Fitting an antibody to a SirA-like protein

This site on a SirA-like protein from Eubacteriales posed a problem of mixed chemistry. Methionine, proline, isoleucine and cysteine side chains lay among acids, lysines and small polar groups, so a binder had to cover the greasy parts without stranding their polar neighbours away from water. The structures and changes in binding described here were all predicted, and none was measured.

Target sequence: MYELDCLGDMCPIPIMKLKQCKQIKEKGGQLKLVTDHSCVVESISDYCRKQKLQIHVVEPMNGIWELYIEN

Starting antibody Fv: VH: EVQLVQSGAEVKKPGSSVKVSCKASGYTFTRYVIHWVRQAPGQGLEWIGEIYPGDGKTNYNQKFKDRATLTVDKSTSTAYMELSSLRSEDTAVYYCARSYYDDDADLFLAIWGQGTLVTVSS VL: DIQMTQSPSSVSASVGDRVTITCKASQGNPNLTAWYQQKPGKSPKLLIYAVGNRVSGVPSRFSDSGSGTDFTLTISSLQPEDFATYFCQQWGKYSLTFGGGTKVEIK

Folding the sequences together gives this model.
Amino acid sequence: MYELDCLGDMCPIPIMKLKQCKQIKEKGGQLKLVTDHSCVVESISDYCRKQKLQIHVVEPMNGIWELYIEN
Amino acid sequence: EVQLVQSGAEVKKPGSSVKVSCKASGYTFTRYVIHWVRQAPGQGLEWIGEIYPGDGKTNYNQKFKDRATLTVDKSTSTAYMELSSLRSEDTAVYYCARSYYDDDADLFLAIWGQGTLVTVSS
Amino acid sequence: DIQMTQSPSSVSASVGDRVTITCKASQGNPNLTAWYQQKPGKSPKLLIYAVGNRVSGVPSRFSDSGSGTDFTLTISSLQPEDFATYFCQQWGKYSLTFGGGTKVEIK
């Protein structure tokens, strides 16, 4: 699975990186996004809802989130 | 109408502190990051830091990390920027500005407060 | 993080002139850039973001370009209301960085 490493990225950076990914533009495309900012989790979830992308969020370590996104 | 309304101008002595407020209205305060930016007279824009009101998490420009404190009061939808150990070089207009990731333009600083002049004089 | 060098620091120009402002970034990302206009006594105003995305209501005489680390704002035919200071901005990993500004003055 393609991994988008957004650790340390300020809140606007991960959404901009996600929008550039071809993996979410193709039906059935998948990717994993990793962040340590809770505002990123919220903004990416809102974006996915609007774009009708499936998202599953896990917090494998305190303050680290993995966002599994599928078109 | 989305607005950021800042507290009034302040005159301070060197070595003191200032706390500038930024009251937000017209949107869900906890969902948008608030940035603080300053501009010395005749100079450019300098980012101080950001705070996410949803959880209070902050990031600071390294230049200001030891002197700046960003806070929010969710009950009044108000963000605060406190700068300590003031010097004459801190004389500037201080702005709050909002960003979010819902629209492409909102990824950048499209909404600004009116600015707060802080003058530090001996 | 990102260093931004904006040039020129000022330009004297007449109505109708073509004005070009340049920013150079230590690391470039076109999708993370923006241009702002600021008139005296006013807050900055977002003009263009992510190269090519003009904010609604901004006149078509404003355009930008950029690839790699070089970004340019162009005013194709300067109008009286365009005399202002212009700033580039880019998001970095740990910070938000502005260029030093370009003051566009009446000649």

Antibody residues carry the label VH or VL and are numbered sequentially along each chain; residues without a chain label belong to the target. Each trial was compared with the parent sequence, the best design up to that point.

Trial 1. The predicted binding outlook for VH V33D was negative. The valine in CDR-H1 had rested against the target's C11 and C39, and the aspartate variant could not be placed reliably on the target. Pressing a carboxylate against these fairly nonpolar side chains probably cost hydration and offered little in return.

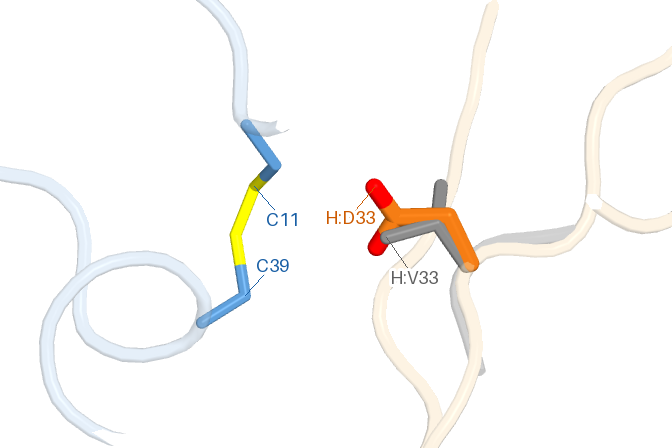
VH V33D laid onto the parent pose, with the old side chain gray, the new one orange, and target C11 and C39 blue. Each close-up shows one of several predicted models, with close polar atoms joined by dashes; the text goes by what most predictions agree on, which may be fewer bonds.

Trial 2. Introduced into CDR-H2, VH K57S was a predicted setback for binding. The lysine had hydrogen-bonded to the backbone of D36 and lain against H37. Serine was plausibly too short to do either, although the variant gave no dependable pose to confirm this.

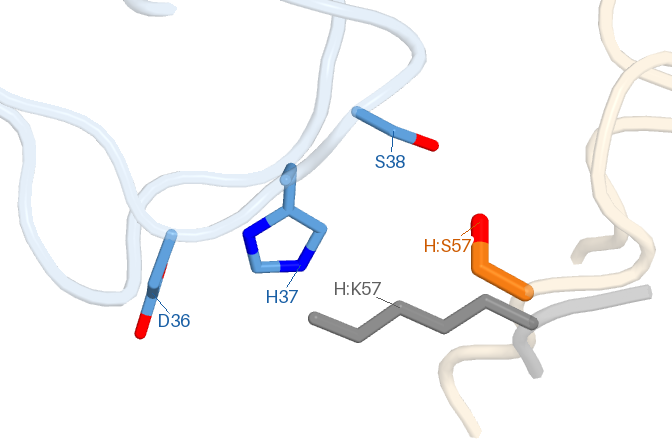
VH K57S laid onto the parent pose beside target D36, H37 and S38.

Trial 3. With VH K57H, modelled binding dropped. Again the arrangement of the complex was uncertain. Histidine offered more bulk than serine, but neither had lysine's long, flexible, positively charged arm, which may have been what suited the D36 backbone and H37.

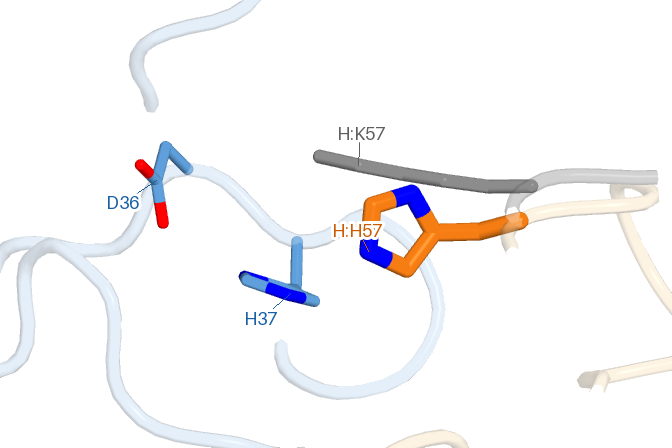
VH K57H laid onto the parent pose beside target D36 and H37.

Trial 4. What VH A110S and VL L32Y together did to predicted binding was improve it greatly. VH position 110, in CDR-H3, made no lasting target contact before or after. In CDR-L1, the tyrosine covered I13 and M16 as the leucine had, while elsewhere VH Y101 gained a hydrogen bond and packing with D46. A broad aromatic ring may have fitted this hydrophobic helix face better, but the trial did not separate the substitutions. Both were carried forward.

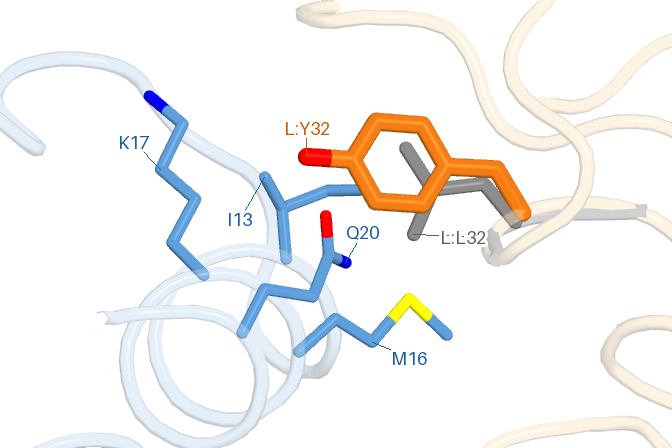
VL L32Y beside target I13, M16, K17 and Q20.

Trial 5. For VH Y100M with VL K93S, the computed outlook was strongly negative. In the new parent sequence, the CDR-H3 tyrosine nestled against C11, P12, C39 and S43, hydrogen-bonding to S43 and the cysteine backbones. The CDR-L3 lysine formed a salt bridge with D9 and bonded to the backbones of L7 and M10. The variant had no trustworthy pose. Losing the tyrosine's ring and hydroxyl, the lysine's charge and reach, or both could have been responsible.

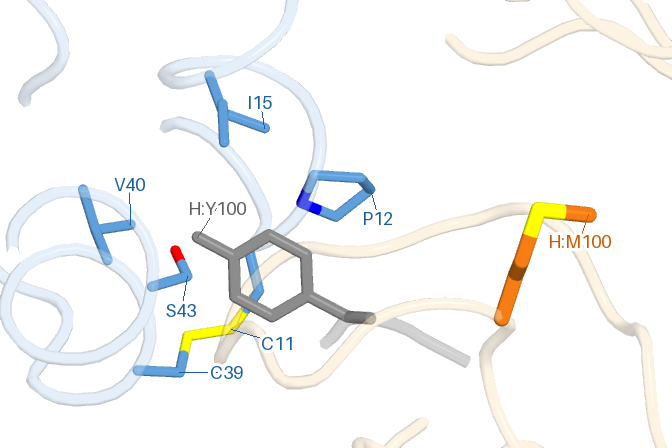
VH Y100M laid onto the parent pose among target C11, P12, I15, C39, V40 and S43.

Trial 6. Placed in CDR-H2, VH Y52V set predicted binding back. The tyrosine had leaned on C39 and hydrogen-bonded to E42. Valine kept the cysteine contact but had no polar group for the glutamate, suggesting that nonpolar contact alone did not satisfy this position.

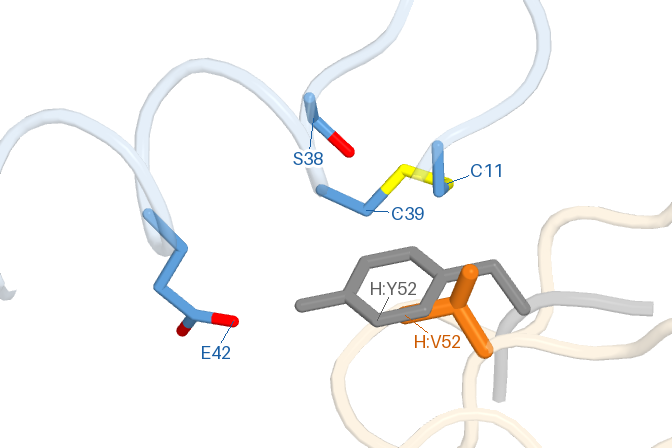
VH Y52V beside target C11, S38, C39 and E42.

Trial 7. Binding, given VH Y52M, was predicted to fall. Methionine also touched C39 without bonding to E42, and the hydrogen bond from VL N31 to Q20 disappeared as well. A longer hydrophobic chain apparently could not stand in for a ring tipped with a hydroxyl.

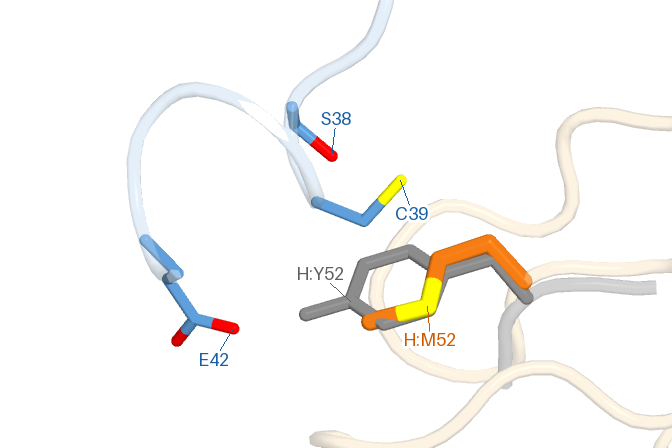
VH Y52M beside target S38, C39 and E42.

Trial 8. The effect of VL Y32D was to reduce modelled binding. Where tyrosine had covered I13 and M16, aspartate only grazed M16 and Q20. VH Y101 also let go of D46, and VL N31 lost its bond to Q20. A short, charged side chain was probably a poor cover for this greasy stretch of helix.

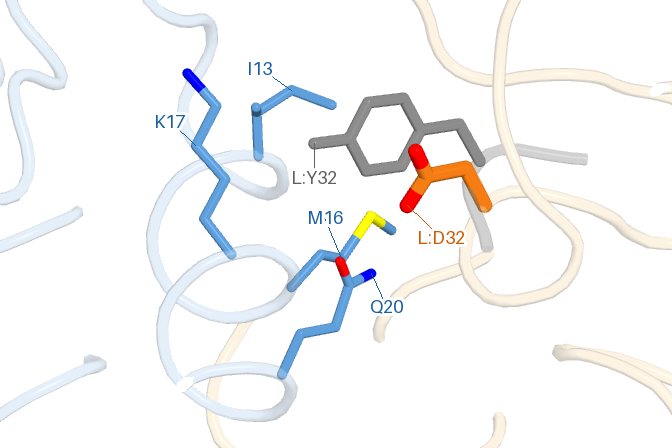
VL Y32D beside target I13, M16, K17 and Q20.

Trial 9. The predicted outlook for VH D104Q was unfavorable. This CDR-H3 aspartate had formed a salt bridge with K19, which the neutral glutamine scarcely reached. Charge pairing seemed to matter here, though the variant also lost VH Y100 packing on S43, the VL N31 bond to Q20 and the VL K93 backbone bond to M10.

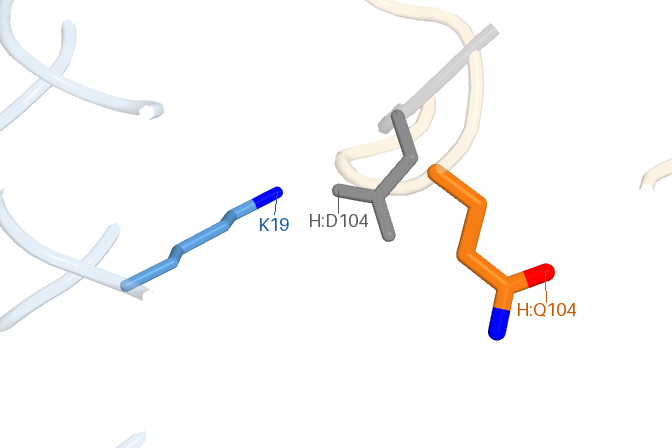
VH D104Q beside target K19.

Trial 10. Introduced together, VH Y52F and VL N31Q were a setback for computed binding. Phenylalanine sat against S38 and C39 but lacked the hydroxyl that had bonded to E42. In CDR-L1, glutamine stayed against Q20 without the asparagine's hydrogen bond, and VH Y100 lost its packing on S43. Both substitutions thus kept contact while giving up a polar link, and either could have caused the decline.

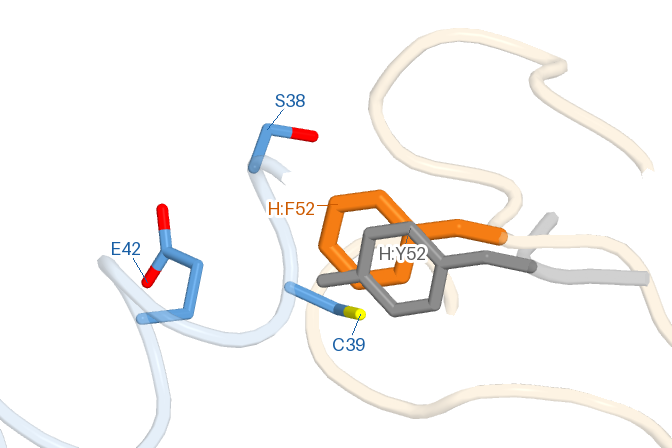
VH Y52F beside target S38, C39 and E42.

Trial 11. With VH Y100Q, expected binding went down. Glutamine found no stable partner where tyrosine had engaged C11, P12, C39 and S43. The losses spread to the VH Y52 bond with E42, VH K57 packing on H37 and the VH Y101 bond with D46. An amide can make hydrogen bonds too, so the ring's shape and rigidity probably helped seat this part of the interface.

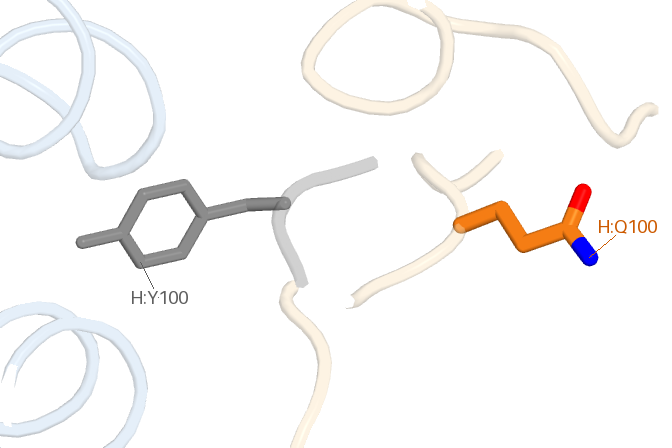
VH Y100Q, with the parent binder laid onto the variant's pose.

Trial 12. What VH L107G did to predicted binding was improve it, and the glycine joined the parent sequence. The CDR-H3 leucine had packed against I15 and M16, whereas glycine merely brushed P12, and the pose shifted. VH V33 picked up C39 and VL Y32 picked up K17. Against that, VL N31 left Q20, VH Y100 lost its packing on S43, and VL K93 approached the similarly charged K17. Removing the side chain may have let the loop and its neighbours settle more comfortably, but the contacts alone did not explain the gain.

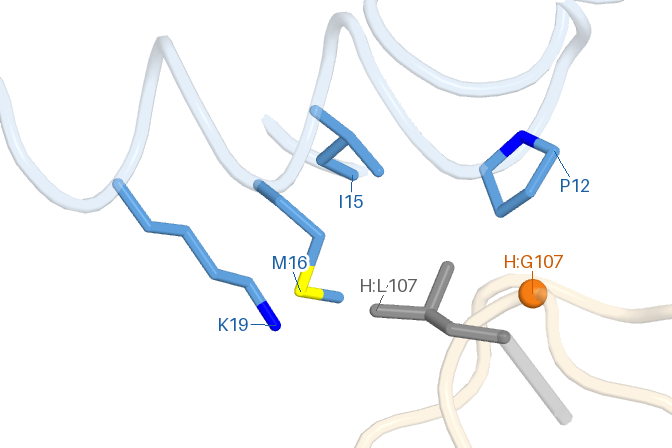
VH L107G beside target P12, I15, M16 and K19.

Trial 13. The modelled outlook for VL K93Q was sharply negative. Lysine had bonded to the L7 backbone, lain against G8 and paired with D9, while glutamine made a hydrogen bond to D9 and a backbone bond to M10. Also lost were the VH N59 bond to H37, VL Y32 packing on K17 and the VL Y94 backbone bond to G8. The lysine's reach and salt bridge apparently outweighed any repulsion from K17.

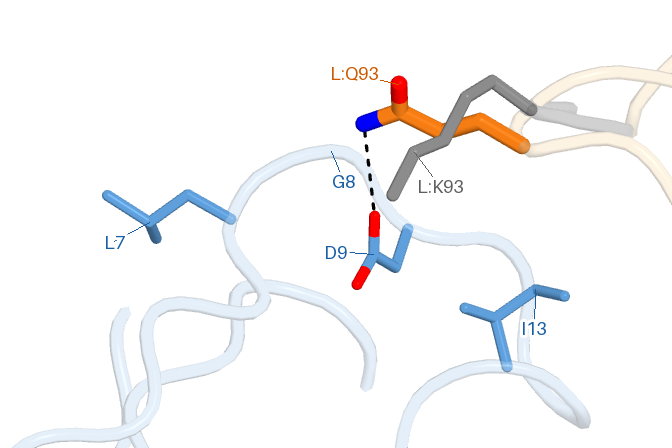
VL K93Q near target L7, G8, D9 and I13, with the parent binder laid onto the variant's pose.

Trial 14. Combined in this binder, VH G107E and VL Y32L were a large predicted setback. Glutamate gained contact with M16 and a salt bridge to K19. Leucine retained I13 and M16 but gave up the tyrosine's packing on K17 and hydrogen bond to Q20. Elsewhere, VL N31 met Q20 and VL W91 met M16, while the VH N59 bond to H37 and the links from VL K93 and VL Y94 to G8 were lost. The new salt bridge did not rescue the pair, and neither substitution could be blamed alone.

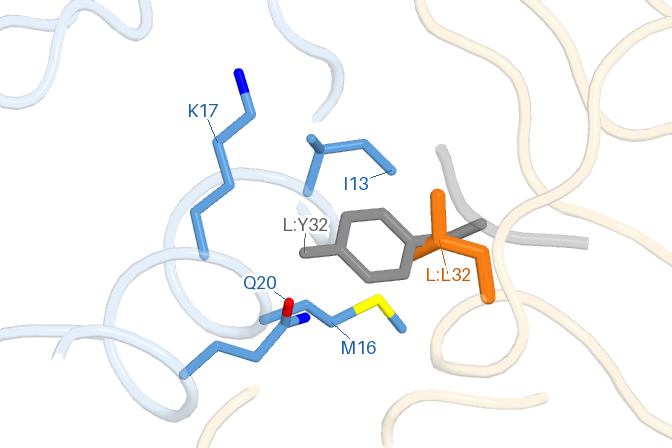
VL Y32L beside target I13, M16, K17 and Q20.

Trial 15. Given VH V33F and VL K93R, computed binding fell steeply. Phenylalanine added C11 to the valine's contact with C39. Arginine kept the links to L7 and D9 and gained a backbone bond to M10, but no longer lay against G8. As in trial 13, the VH N59 bond to H37, VL Y32 packing on K17 and the VL Y94 bond to G8 went missing. Either larger side chain may have nudged the surrounding loops out of place.

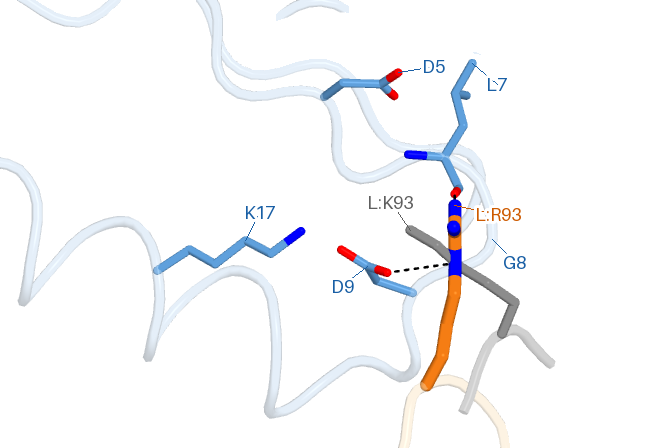
VL K93R beside target D5, L7, G8, D9 and K17.

Trial 16. The effect of VH N59V was to weaken predicted binding. Valine preserved this CDR-H2 position's contact with M10 but could not replace the asparagine's hydrogen bond to H37, and VH Y101 lost its packing on S43. Sitting between a methionine and a histidine, the position seemed to need a polar tip as well as a close fit.

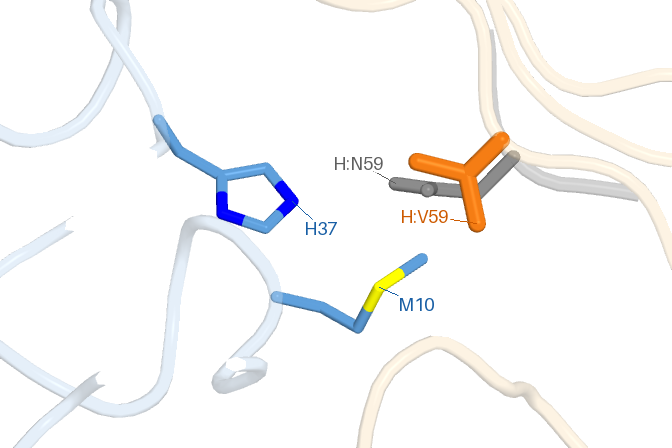
VH N59V beside target M10 and H37.

Trial 17. For VH G107E with VL Y94S, the predicted outlook was strongly unfavorable. Glutamate again paired with K19. The CDR-L3 tyrosine had spanned G8, D36 and H37, bonding to D36 and the G8 backbone, whereas serine only skimmed M10. The VH N59 bond to H37 was lost too. Removing a ring that bridged these target loops was a plausible cost, but the glutamate, never tested alone, may have contributed.

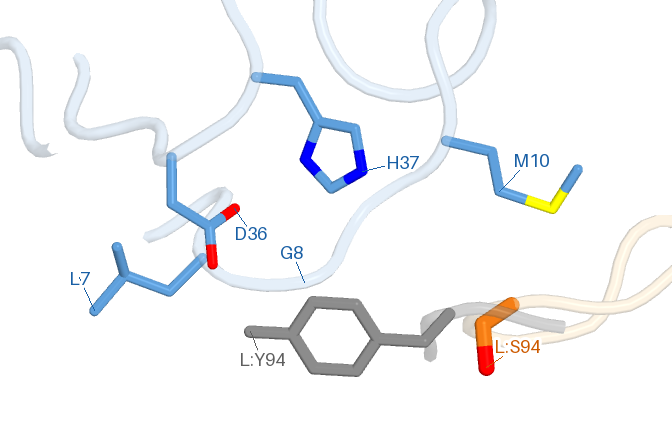
VL Y94S beside target L7, G8, M10, D36 and H37.

Trial 18. Introduced as a pair, VH R31H and VH G107W were a major setback for modelled binding. The CDR-H1 arginine's salt bridge with D46 gave way to a faint histidine contact with E42. Tryptophan settled against P12, while VH Y101 lost its packing on S43. The missing charge, crowding in CDR-H3, or both could have accounted for the result.

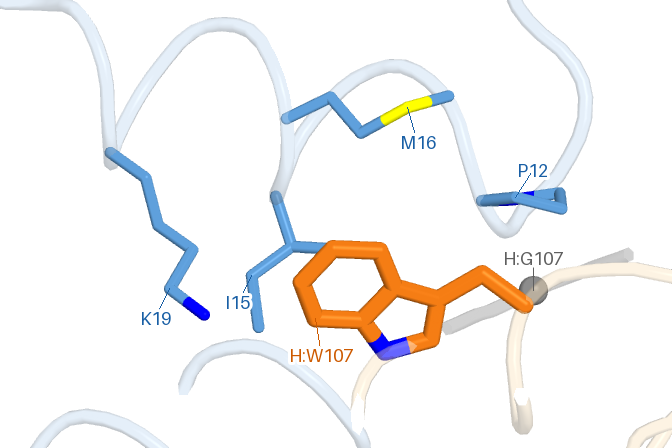
VH G107W beside target P12, I15, M16 and K19.

The best design was the one from trial 12, carrying VH L107G, VH A110S and VL L32Y. It was predicted to bind far better than the starting antibody, with moderate confidence in its modelled interface.

Final sequence: VH: EVQLVQSGAEVKKPGSSVKVSCKASGYTFTRYVIHWVRQAPGQGLEWIGEIYPGDGKTNYNQKFKDRATLTVDKSTSTAYMELSSLRSEDTAVYYCARSYYDDDADGFLSIWGQGTLVTVSS VL: DIQMTQSPSSVSASVGDRVTITCKASQGNPNYTAWYQQKPGKSPKLLIYAVGNRVSGVPSRFSDSGSGTDFTLTISSLQPEDFATYFCQQWGKYSLTFGGGTKVEIK

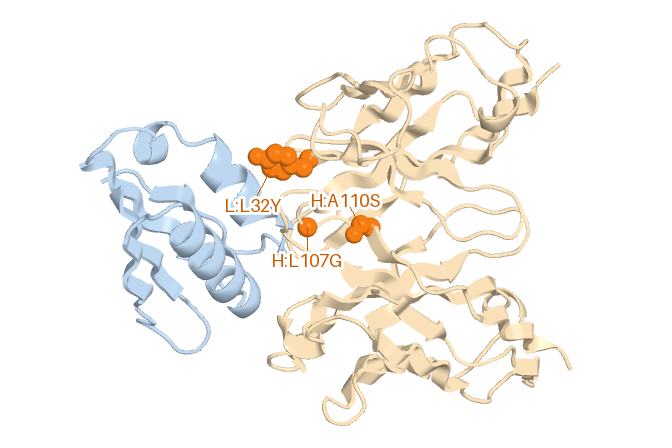
The final complex, with the target pale blue, the binder pale orange, and VH L107G, VH A110S and VL L32Y marked by orange spheres.

For the target's nonpolar surface, the predictions favored aromatic cover. VL Y32 lay across I13, M16 and K17 while bonding to Q20, and VL Y94 spanned G8, D36 and H37. VL W91 covered M10, P12 and I13, and VH W47 touched M10, though neither tryptophan was varied. Beside C39, the modest hydrophobe VH V33 was preferred to an acid.

Around that surface, they favored well-matched polar partners: tyrosine at VH 52 for E42, asparagine at VH 59 and lysine at VH 57 for H37, and especially lysine at VL 93 for D9 and the L7 backbone. VH R31 paired with D46, although it was only changed alongside another residue. VH Y100 and VH D104 were each preferred to glutamine before the pose shifted, but neither was among the steady contacts of the final model.

At VH 107, the predictions favored glycine over leucine, and no combination that restored a side chain there helped. They argued against putting acids on the hydrophobic patches, stripping away hydrogen-bonding groups or neutralizing salt bridges. They also warned against judging a substitution by the contacts it added without checking what the neighbouring loops had lost.